# A nanobody against beta-hydroxyacyl-ACP dehydratase

The target was beta-hydroxyacyl-ACP dehydratase from Flavobacteriales, possibly a single domain of it.

Target sequence: MTTSKKIPAVDLIPQKEPFVFVDHVFDFTDKMFKSTFEVPENHVFVEDGELLKAGFVEVVAQSLAAGLTFFNKDESPKIGFIGEVKGFKINGKAKVKDVLDVAVEVQNEVFNVLIISGKISIQGNLIAEGLLKLVIQDQ

Starting nanobody, numbered sequentially rather than by an antibody scheme: QVQLQESGGGLVQAGGSLRLSCAASGSISDIDSMTWYRQAPGKQREWVATMFGNGRKAYASSVEGRFTLSRDNAKNTVYLQMNSLKPEDTAVYYCNLWVEDDLYWGQGTQVTVSS

Computed backbone of the complex, before any changes:
């Protein structure tokens, strides 16, 4: 039986404070990545003790970026901008000190666009989910 | 159904200034956030600055003190004033706009800073 190792994301993503939305990544497959993010009190996307909507999408995007960097190392895709977000539902709040459990699945790749499923839970309760289209630049 | 159009890019010498515009096809009075990103060829996208719905502004450390966000609600436009430009600011600049449950992107505007 193999236990998963949680890997700090700080060296896997190009983003630096104050624009960091992932703490650890783990449980990798060729299509799925998991991560965690504890909502910091002084995060730039925290307002009135809650993570803003745009932060949920960035949590998913940075989780994917970290996972792809871990598997591809020097050949990792350069994730560009988020080209479209449709039907991303936020049905709960993420407050300071909440730990977001993030599951990211690569559902499709068409030319230079990835279609990503993102799900965010707090203590086992799904609070947000949706699809993202991310543009990849060639290396 | 909001459409965004960036403009104001161009070629400028180091030390110069440019003002980028992000014009929306509808009202921006009720936005949750407006963010500028930039991406140079072969590099990951870089967060530049965000204006939040309550008027708060945040900047990446690499641009703080040189770049300034502003808005004109009558024109449905957000601006990025870029002063003291450096060659490392060369990139395509994209704005995005979070409204309700949807995120909208513009098509980008090229900024080239020569040394």
């Amino acid at each position: 039986m193999t236990t998963s190792k949680k890997i700090p994301a700080v060296d896997l993503i190009p983003q630096k404070e104050p624009f960091v939305f992932v703490d650890h990544v783990f449980d990798f497959t060729d299509k799925m990545f998991k991560s965690t993010f504890e909502v910091p009190e002084n995060h730039v996307f925290v307002e009135d003790g809650e993570l803003l909507k745009a932060g949920f999408v960035e949590v998913v995007a940075q989780s994917l970026a970290a996972g792809l960097t871990f598997f591809n190392k020097d050949e990792s895709p350069k994730i560009g901008f988020i080209g479209e977000v449709k039907g991303f539902k936020i049905n709960g709040k993420a407050k300071v000190k909440d730990v977001l459990d993030v599951a990211v699945e690569v559902q499709n790749e068409v030319f230079n666009v990835l279609i990503i499923s993102g799900k965010i839970s707090i203590q086992g309760n799904l609070i947000a989910e949706g699809l993202l289209k991310l543009v990849i630049q060639d290396q | 159904q909001v459409q965004l159009q960036e403009s104001g890019g161009g070629l400028v010498q180091a030390g110069g200034s440019l003002r980028l515009s992000c014009a929306a096809s509808g009202s921006i009075s009720d936005i949750d956030s407006m963010t500028w990103y930039r991406q140079a060829p072969g590099k990951q996208r870089e967060w530049v600055a965000t204006m939040f719905g309550n008027g708060r502004k945040a900047y990446a450390s690499s641009v703080e003190g040189r770049f300034t966000l502003s808005r004109d609600n009558a024109k449905n436009t957000v601006y990025l004033q870029m002063n003291s430009l450096k060659p490392e600011d060369t990139a395509v600049y994209y704005c995005n706009l979070w409204v309700e449950d949807d995120l909208y992107w513009g098509q980008g505007t090229q900024v080239t800073v020569s040394s």

All structures and binding outcomes described here were predicted by computer, not measured.

## CDR1 and CDR3 around the target's Lys53

The first trial changed the binder's Asp32, in CDR1, to Gln. Predicted binding under this replacement was preserved. Asp32 had formed a salt bridge with Lys53, on a helix of the target, whereas the neutral glutamine simply lay against that lysine. The backbone of the binder's Glu100 also lost its hydrogen bond to Lys53. The salt bridge therefore looked dispensable, or else the new packing made up for it. The starting design was kept.

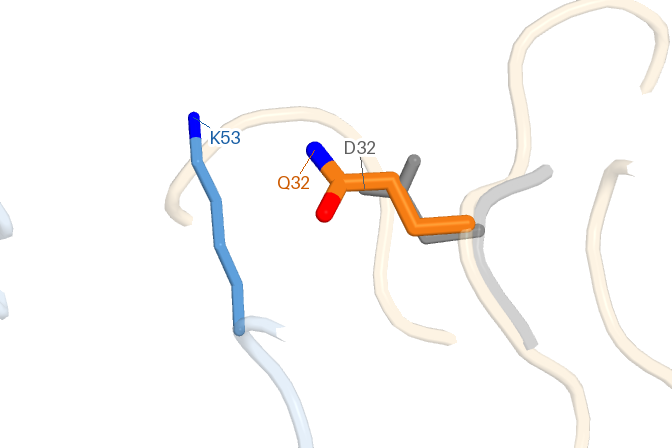
Asp32 to Gln beside the target's Lys53, with the old side chain in gray, the new one in orange and target residues in blue. Throughout, dashed lines are the polar contacts of just the one model drawn; some don't hold up in repeat predictions, and the text doesn't count them.

With Asp101 to Asn, in CDR3, the binder ended up binding better in the prediction. Asp101 had also been paired with the target's Lys53. Asn101 instead settled against the target's Gly87 and Phe88, hydrogen bonding to the backbone of both, and the binder's Leu103 gained a backbone-to-backbone hydrogen bond with the target's Val85. Framework residue Gln44 made new contacts with the target's Ile79 and Gly80, while the binder's Asp32 lost its salt bridge and Tyr37 its hydrogen bond to the target's Glu58.

Asparagine is nearly the size of aspartate, but it is uncharged and can donate hydrogen bonds. Removing the charge may have freed CDR3 from the lysine and let it lie along the target's backbone. The design carrying Asn101 became the best design so far.

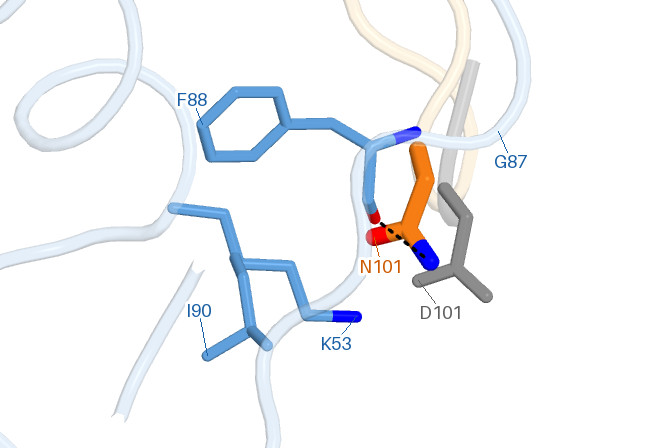
Asp101 to Asn, with the target's Lys53, Gly87, Phe88 and Ile90.

## CDR2 and neighbouring CDR1 at the target's Phe45, Glu47 and Leu52

The Thr50 to Ser change, in CDR2, seemed to hurt predicted binding. Thr50 had rested on the ring of the target's Phe45, which serine, lacking threonine's methyl group, hardly reached. Elsewhere the binder's Asp32 and Glu100 recovered their contacts with the target's Lys53, and Asn101 let go of the target's Phe88. The missing methyl probably left a small gap against a hydrophobic surface. Thr50 stayed.

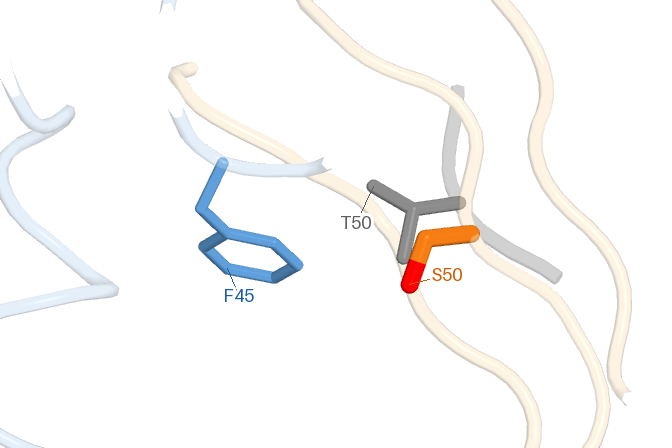
Thr50 to Ser, next to the target's Phe45.

According to the model, Asn54 to Asp, also in CDR2, sharply decreased binding to the target. Asn54 had hydrogen bonded to the target's Glu47, and aspartate put a negative charge close to that same acidic side chain. The binder's Arg56 lost its salt bridge to Glu47 as well. Repulsion between the carboxylates was the likely cause: an amide can donate a hydrogen bond to glutamate, but an ionized aspartate cannot. The replacement was dropped.

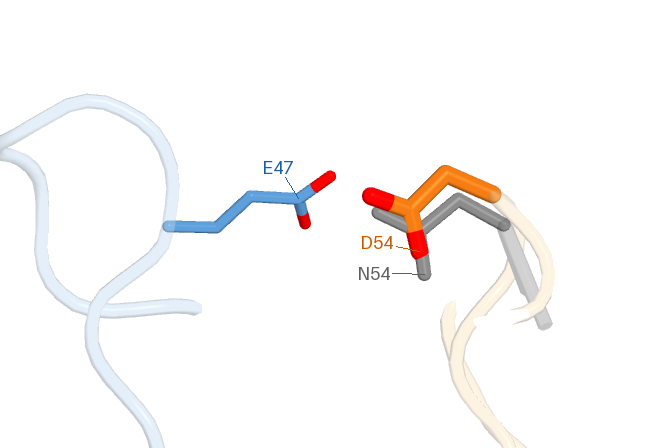
Asn54 to Asp, facing the target's Glu47.

The next trial changed Ser33, in CDR1, to Tyr, and modelled binding was essentially unchanged. Serine had only grazed the target's Ala54. Tyrosine lay against the target's Leu52 and Ala54 and hydrogen bonded to the backbone of Lys53. There was evidently room for a large ring here, but the contacts did not explain why filling it brought no gain. Ser33 was retained.

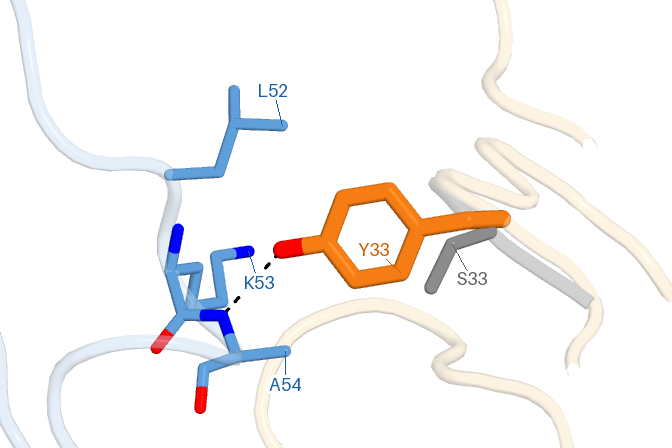
Ser33 to Tyr, with the target's Leu52, Lys53 and Ala54.

As for Phe52 to Met, in CDR2, the binder was predicted to bind worse. Its phenylalanine had spanned the target's Phe45 and Leu52, and methionine held on to the leucine alone. The binder's Arg56 also lost its salt bridge with the target's Glu47. Methionine is hydrophobic but slender and flexible, and it probably could not stand in for a broad, rigid ring. Phe52 stayed.

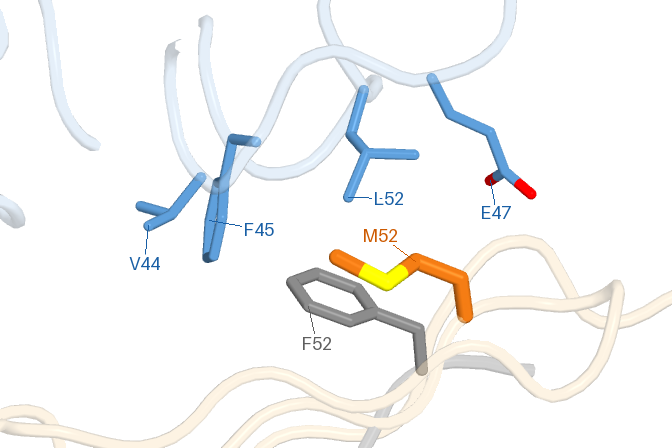
Phe52 to Met, with the target's Val44, Phe45, Glu47 and Leu52.

## CDR3 along the target's Gly87 and Phe88

The Asn101 to Arg change appeared to weaken binding in the model. Like asparagine, arginine lay against the target's Gly87 and Phe88, although its hydrogen bonds to both now came from its own backbone. Farther away, the binder's Gln44 lost its hydrogen bond to the target's Gly80. These modest differences did not clearly account for the result. A long positive side chain may have been uncomfortable near the target's Lys53 and Lys89. Asn101, which had outperformed both an acid and a base, was kept.

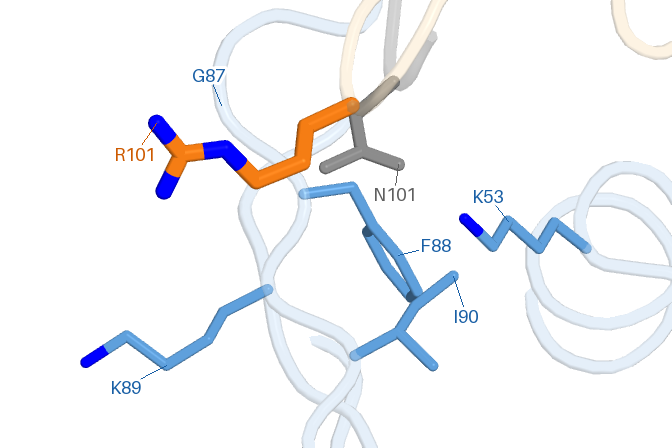
Asn101 to Arg, with the target's Lys53, Gly87, Phe88, Lys89 and Ile90.

## CDR2 over the target loop from Val44 to Leu52

In the prediction, Arg56 to Lys, in CDR2, greatly decreased binding to the target. Arg56 had formed a salt bridge with the target's Glu47 and a hydrogen bond to the backbone of Val44. Lysine kept both and also reached the backbone of the target's Val46, so the contacts offered no explanation. Arginine's flat guanidinium group may have fitted this loop in a way that lysine's compact amine could not. Positive charge alone was apparently not enough, and Arg56 stayed.

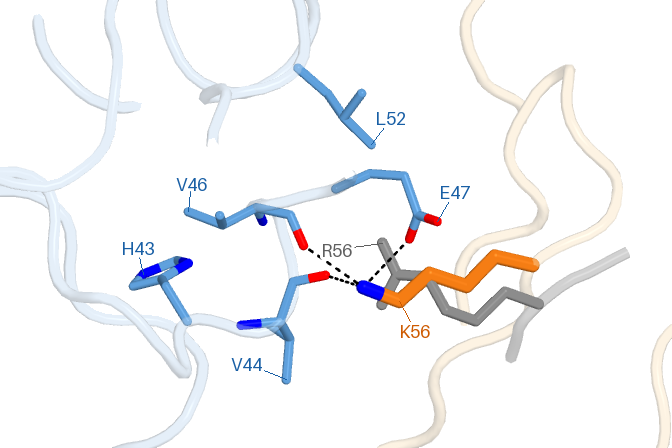
Arg56 to Lys, with the target's His43, Val44, Val46, Glu47 and Leu52.

Under Phe52 to Ile, computed binding was impaired. Isoleucine touched the same target residues as the ring had, Phe45 and Leu52, yet the binder's Arg56 again lost its salt bridge with the target's Glu47. Its Gln44 and Asn101 each lost a contact too. As with methionine, the result suggested that the ring did more than supply a greasy surface, perhaps helping to hold the rest of CDR2 in position. The replacement was not kept.

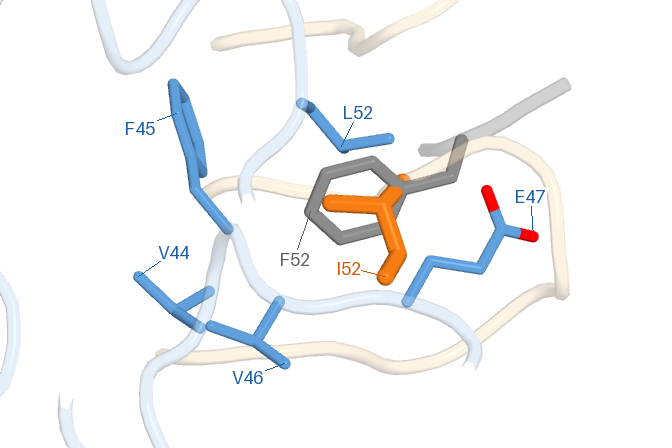
Phe52 to Ile, with the target's Val44, Phe45, Val46, Glu47 and Leu52.

With Phe52 to Leu, the binder ended up binding far worse in the model. The new leucine lost the target's Phe45 and only brushed its Val44 and Leu52. Once more the salt bridge between the binder's Arg56 and the target's Glu47 disappeared. Of the non-aromatic side chains tried here, leucine made the least contact and fared worst, which fitted the idea that this patch needed a ring's breadth. Phe52 remained in place.

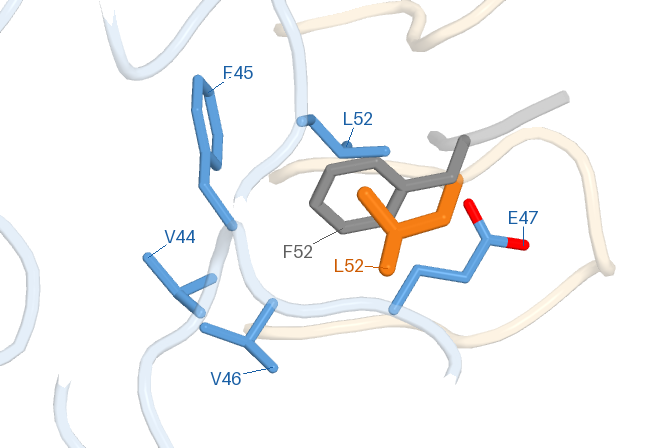
Phe52 to Leu, with the target's Val44, Phe45, Val46, Glu47 and Leu52.

The Thr50 to Ile change seemed to hurt predicted binding badly. Isoleucine still sat on the target's Phe45, but nearby the binder's Trp47 came off the target's Pro18, and its Ala58 came off the target's Val44. New salt bridges from the binder's Asp32 to the target's Lys53, and from its Arg45 to the target's Glu58, did not compensate. Isoleucine has an ethyl group where threonine has a hydroxyl, and the extra bulk may have wedged the surfaces apart. Thr50 was kept.

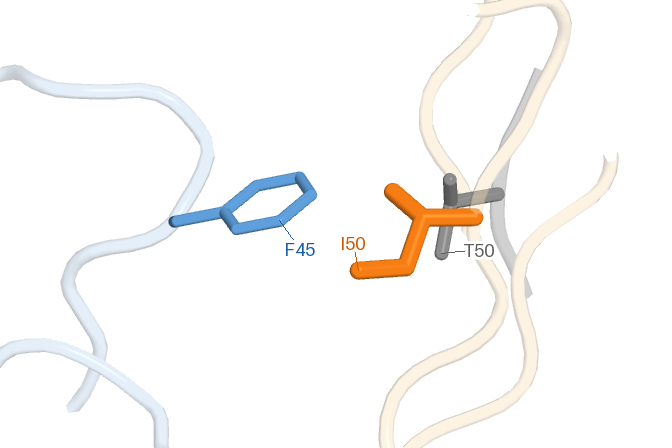
Thr50 to Ile, against the target's Phe45.

## CDR1 at the target's Leu52 to Ala54

According to the model, Asp32 to Glu increased binding to the target. In the best design so far, Asp32 had made only glancing contact with the target's Lys53. Glutamate, longer by a methylene group, lay against the target's Leu52 and Lys53 and hydrogen bonded to the backbone of Lys53 and Ala54. The binder's Asn101 lost its hold on the target's Phe88.

The gain seemed to come from a carboxylate reaching the target's backbone amides, since no salt bridge was seen. Glutamine, of similar length, had brought no benefit, which hinted that charge mattered too, although it had been tried before Asn101 was present. Glu32 was carried forward with Asn101.

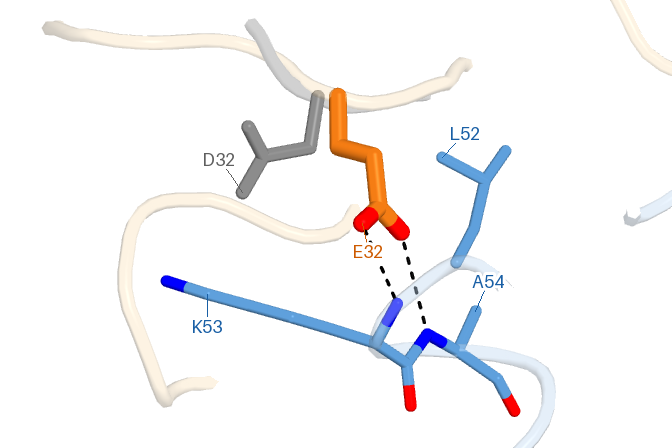
Asp32 to Glu, with the target's Leu52, Lys53 and Ala54.

## The end of CDR2 near the target's Val44 and Pro18

Predicted binding under Ala58 to Tyr was severely impaired. Ala58 had sat against the target's Val44. With tyrosine, the binder could not be placed on the target with confidence, so no new contacts could be trusted. A plausible reading was that a spot suited to a methyl group had no room for a ring. Ala58 stayed.

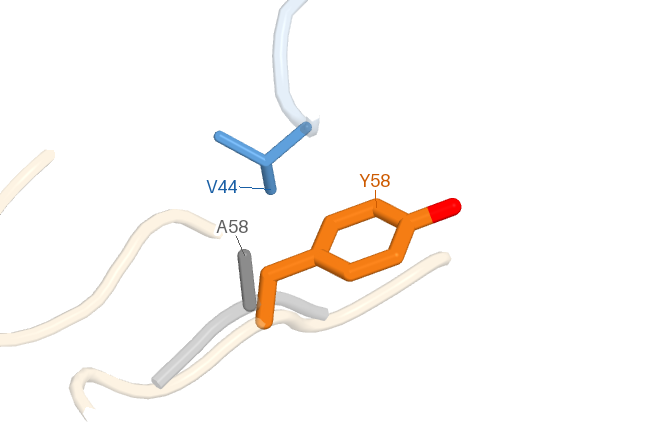
Ala58 to Tyr, near the target's Val44.

As for Tyr59 to Ala, the binder was expected to bind about as well as before. Tyrosine had been only marginally in touch with the target's Pro18, and the same was true of alanine. The ring apparently contributed little to the interface, in contrast to the sensitive position just before it. With nothing gained, Tyr59 was retained.

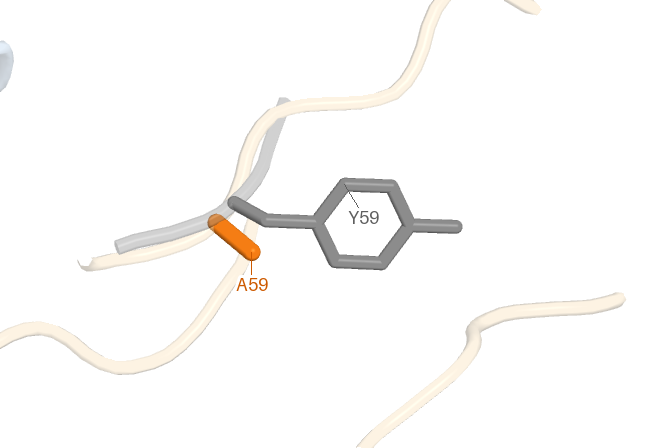
Tyr59 to Ala, with no target residue close enough to be drawn.

## CDR3 against the target helix from Lys53 to Val57

The Trp98 to Phe change seemed to help predicted binding greatly. Trp98 had lain against the target's Lys53, Ala54, Val57 and Val85. Phenylalanine gave up Val85 but kept the helix contacts. The binder's Asn101 traded its backbone hydrogen bond with the target's Gly87 for a hydrogen bond to the backbone of Phe88. Its Trp105 came to rest on the target's Glu84, and its Arg56 on the target's Glu47.

The smaller ring may have fitted the helix more comfortably and allowed the surrounding residues to settle. Phe98 joined Glu32 and Asn101 in the best design so far.

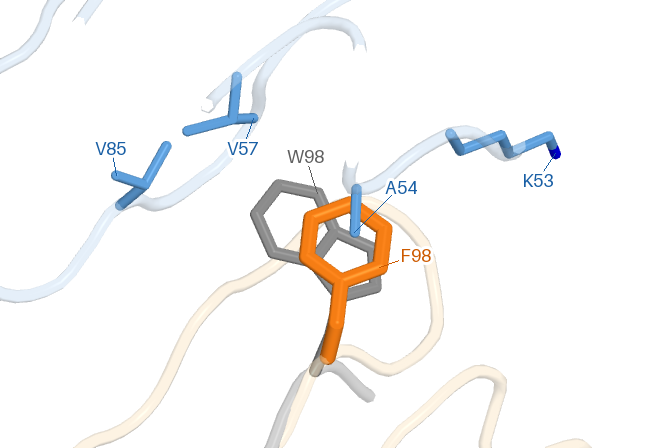
Trp98 to Phe, with the target's Lys53, Ala54, Val57 and Val85.

## CDR2 at the target's Phe19 and Phe45

In the model, Thr50 to Trp strongly decreased binding to the target. Tryptophan kept threonine's contact with the target's Phe45 and extended to its Phe19. However, the binder's Ala58 lost the target's Val44, as it had with Ile50, while its Arg56 no longer lay against the target's Glu47 and its Gln44 lost a hydrogen bond to the target's Lys78. The large ring probably displaced its neighbours. With serine apparently too small and both larger residues much worse, Thr50 stayed.

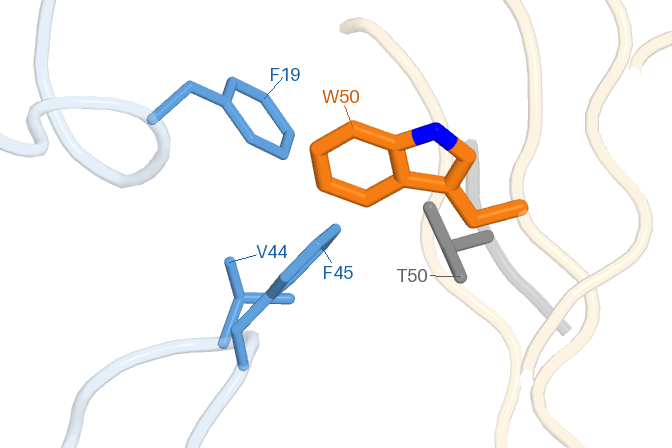
Thr50 to Trp, with the target's Phe19, Val44 and Phe45.

## The resulting design and the target's preferences

The best design overall carried Asp32 to Glu, Trp98 to Phe and Asp101 to Asn. It was predicted to bind far better than the starting nanobody, with a confidently modelled interface.

Final sequence: QVQLQESGGGLVQAGGSLRLSCAASGSISDIESMTWYRQAPGKQREWVATMFGNGRKAYASSVEGRFTLSRDNAKNTVYLQMNSLKPEDTAVYYCNLFVENDLYWGQGTQVTVSS

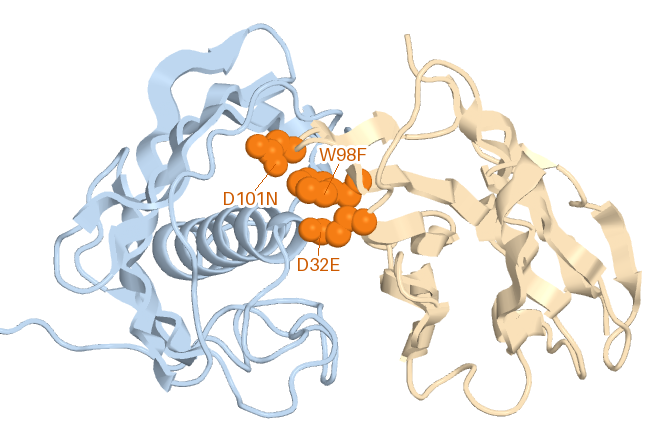
The final complex, with the target in pale blue, the binder in pale orange and the side chains that differ from the start as orange spheres.

Around the target's Lys53, the predictions favored close fit and backbone hydrogen bonds over salt bridges to the lysine. They preferred a glutamate at binder position 32, long enough to reach the backbone of the target's Lys53 and Ala54, and phenylalanine over tryptophan at 98, against the helix. At 101 they favored neutral asparagine, beside the target's Phe88, over aspartate or arginine.

On the target loop from Val44 to Leu52, the predictions favored CDR2 as it began: threonine at 50 and an aromatic ring at 52 against the target's Phe45, a neutral hydrogen bond donor at 54 and arginine at 56 for its Glu47, and a small residue at 58 against its Val44. Binder positions 33 and 59 tolerated the replacements tried. The framework also carried part of the modelled interface, with Tyr37 and Trp47 on the target's Phe19, and Gln44, Arg45 and Trp105 along its stretch from Lys78 to Glu84, but these positions were not varied.

The predictions argued against extra bulk at binder positions 50 and 58, trimming 50 to serine, an aliphatic side chain at 52, lysine at 56, and a negative charge facing the target's Glu47.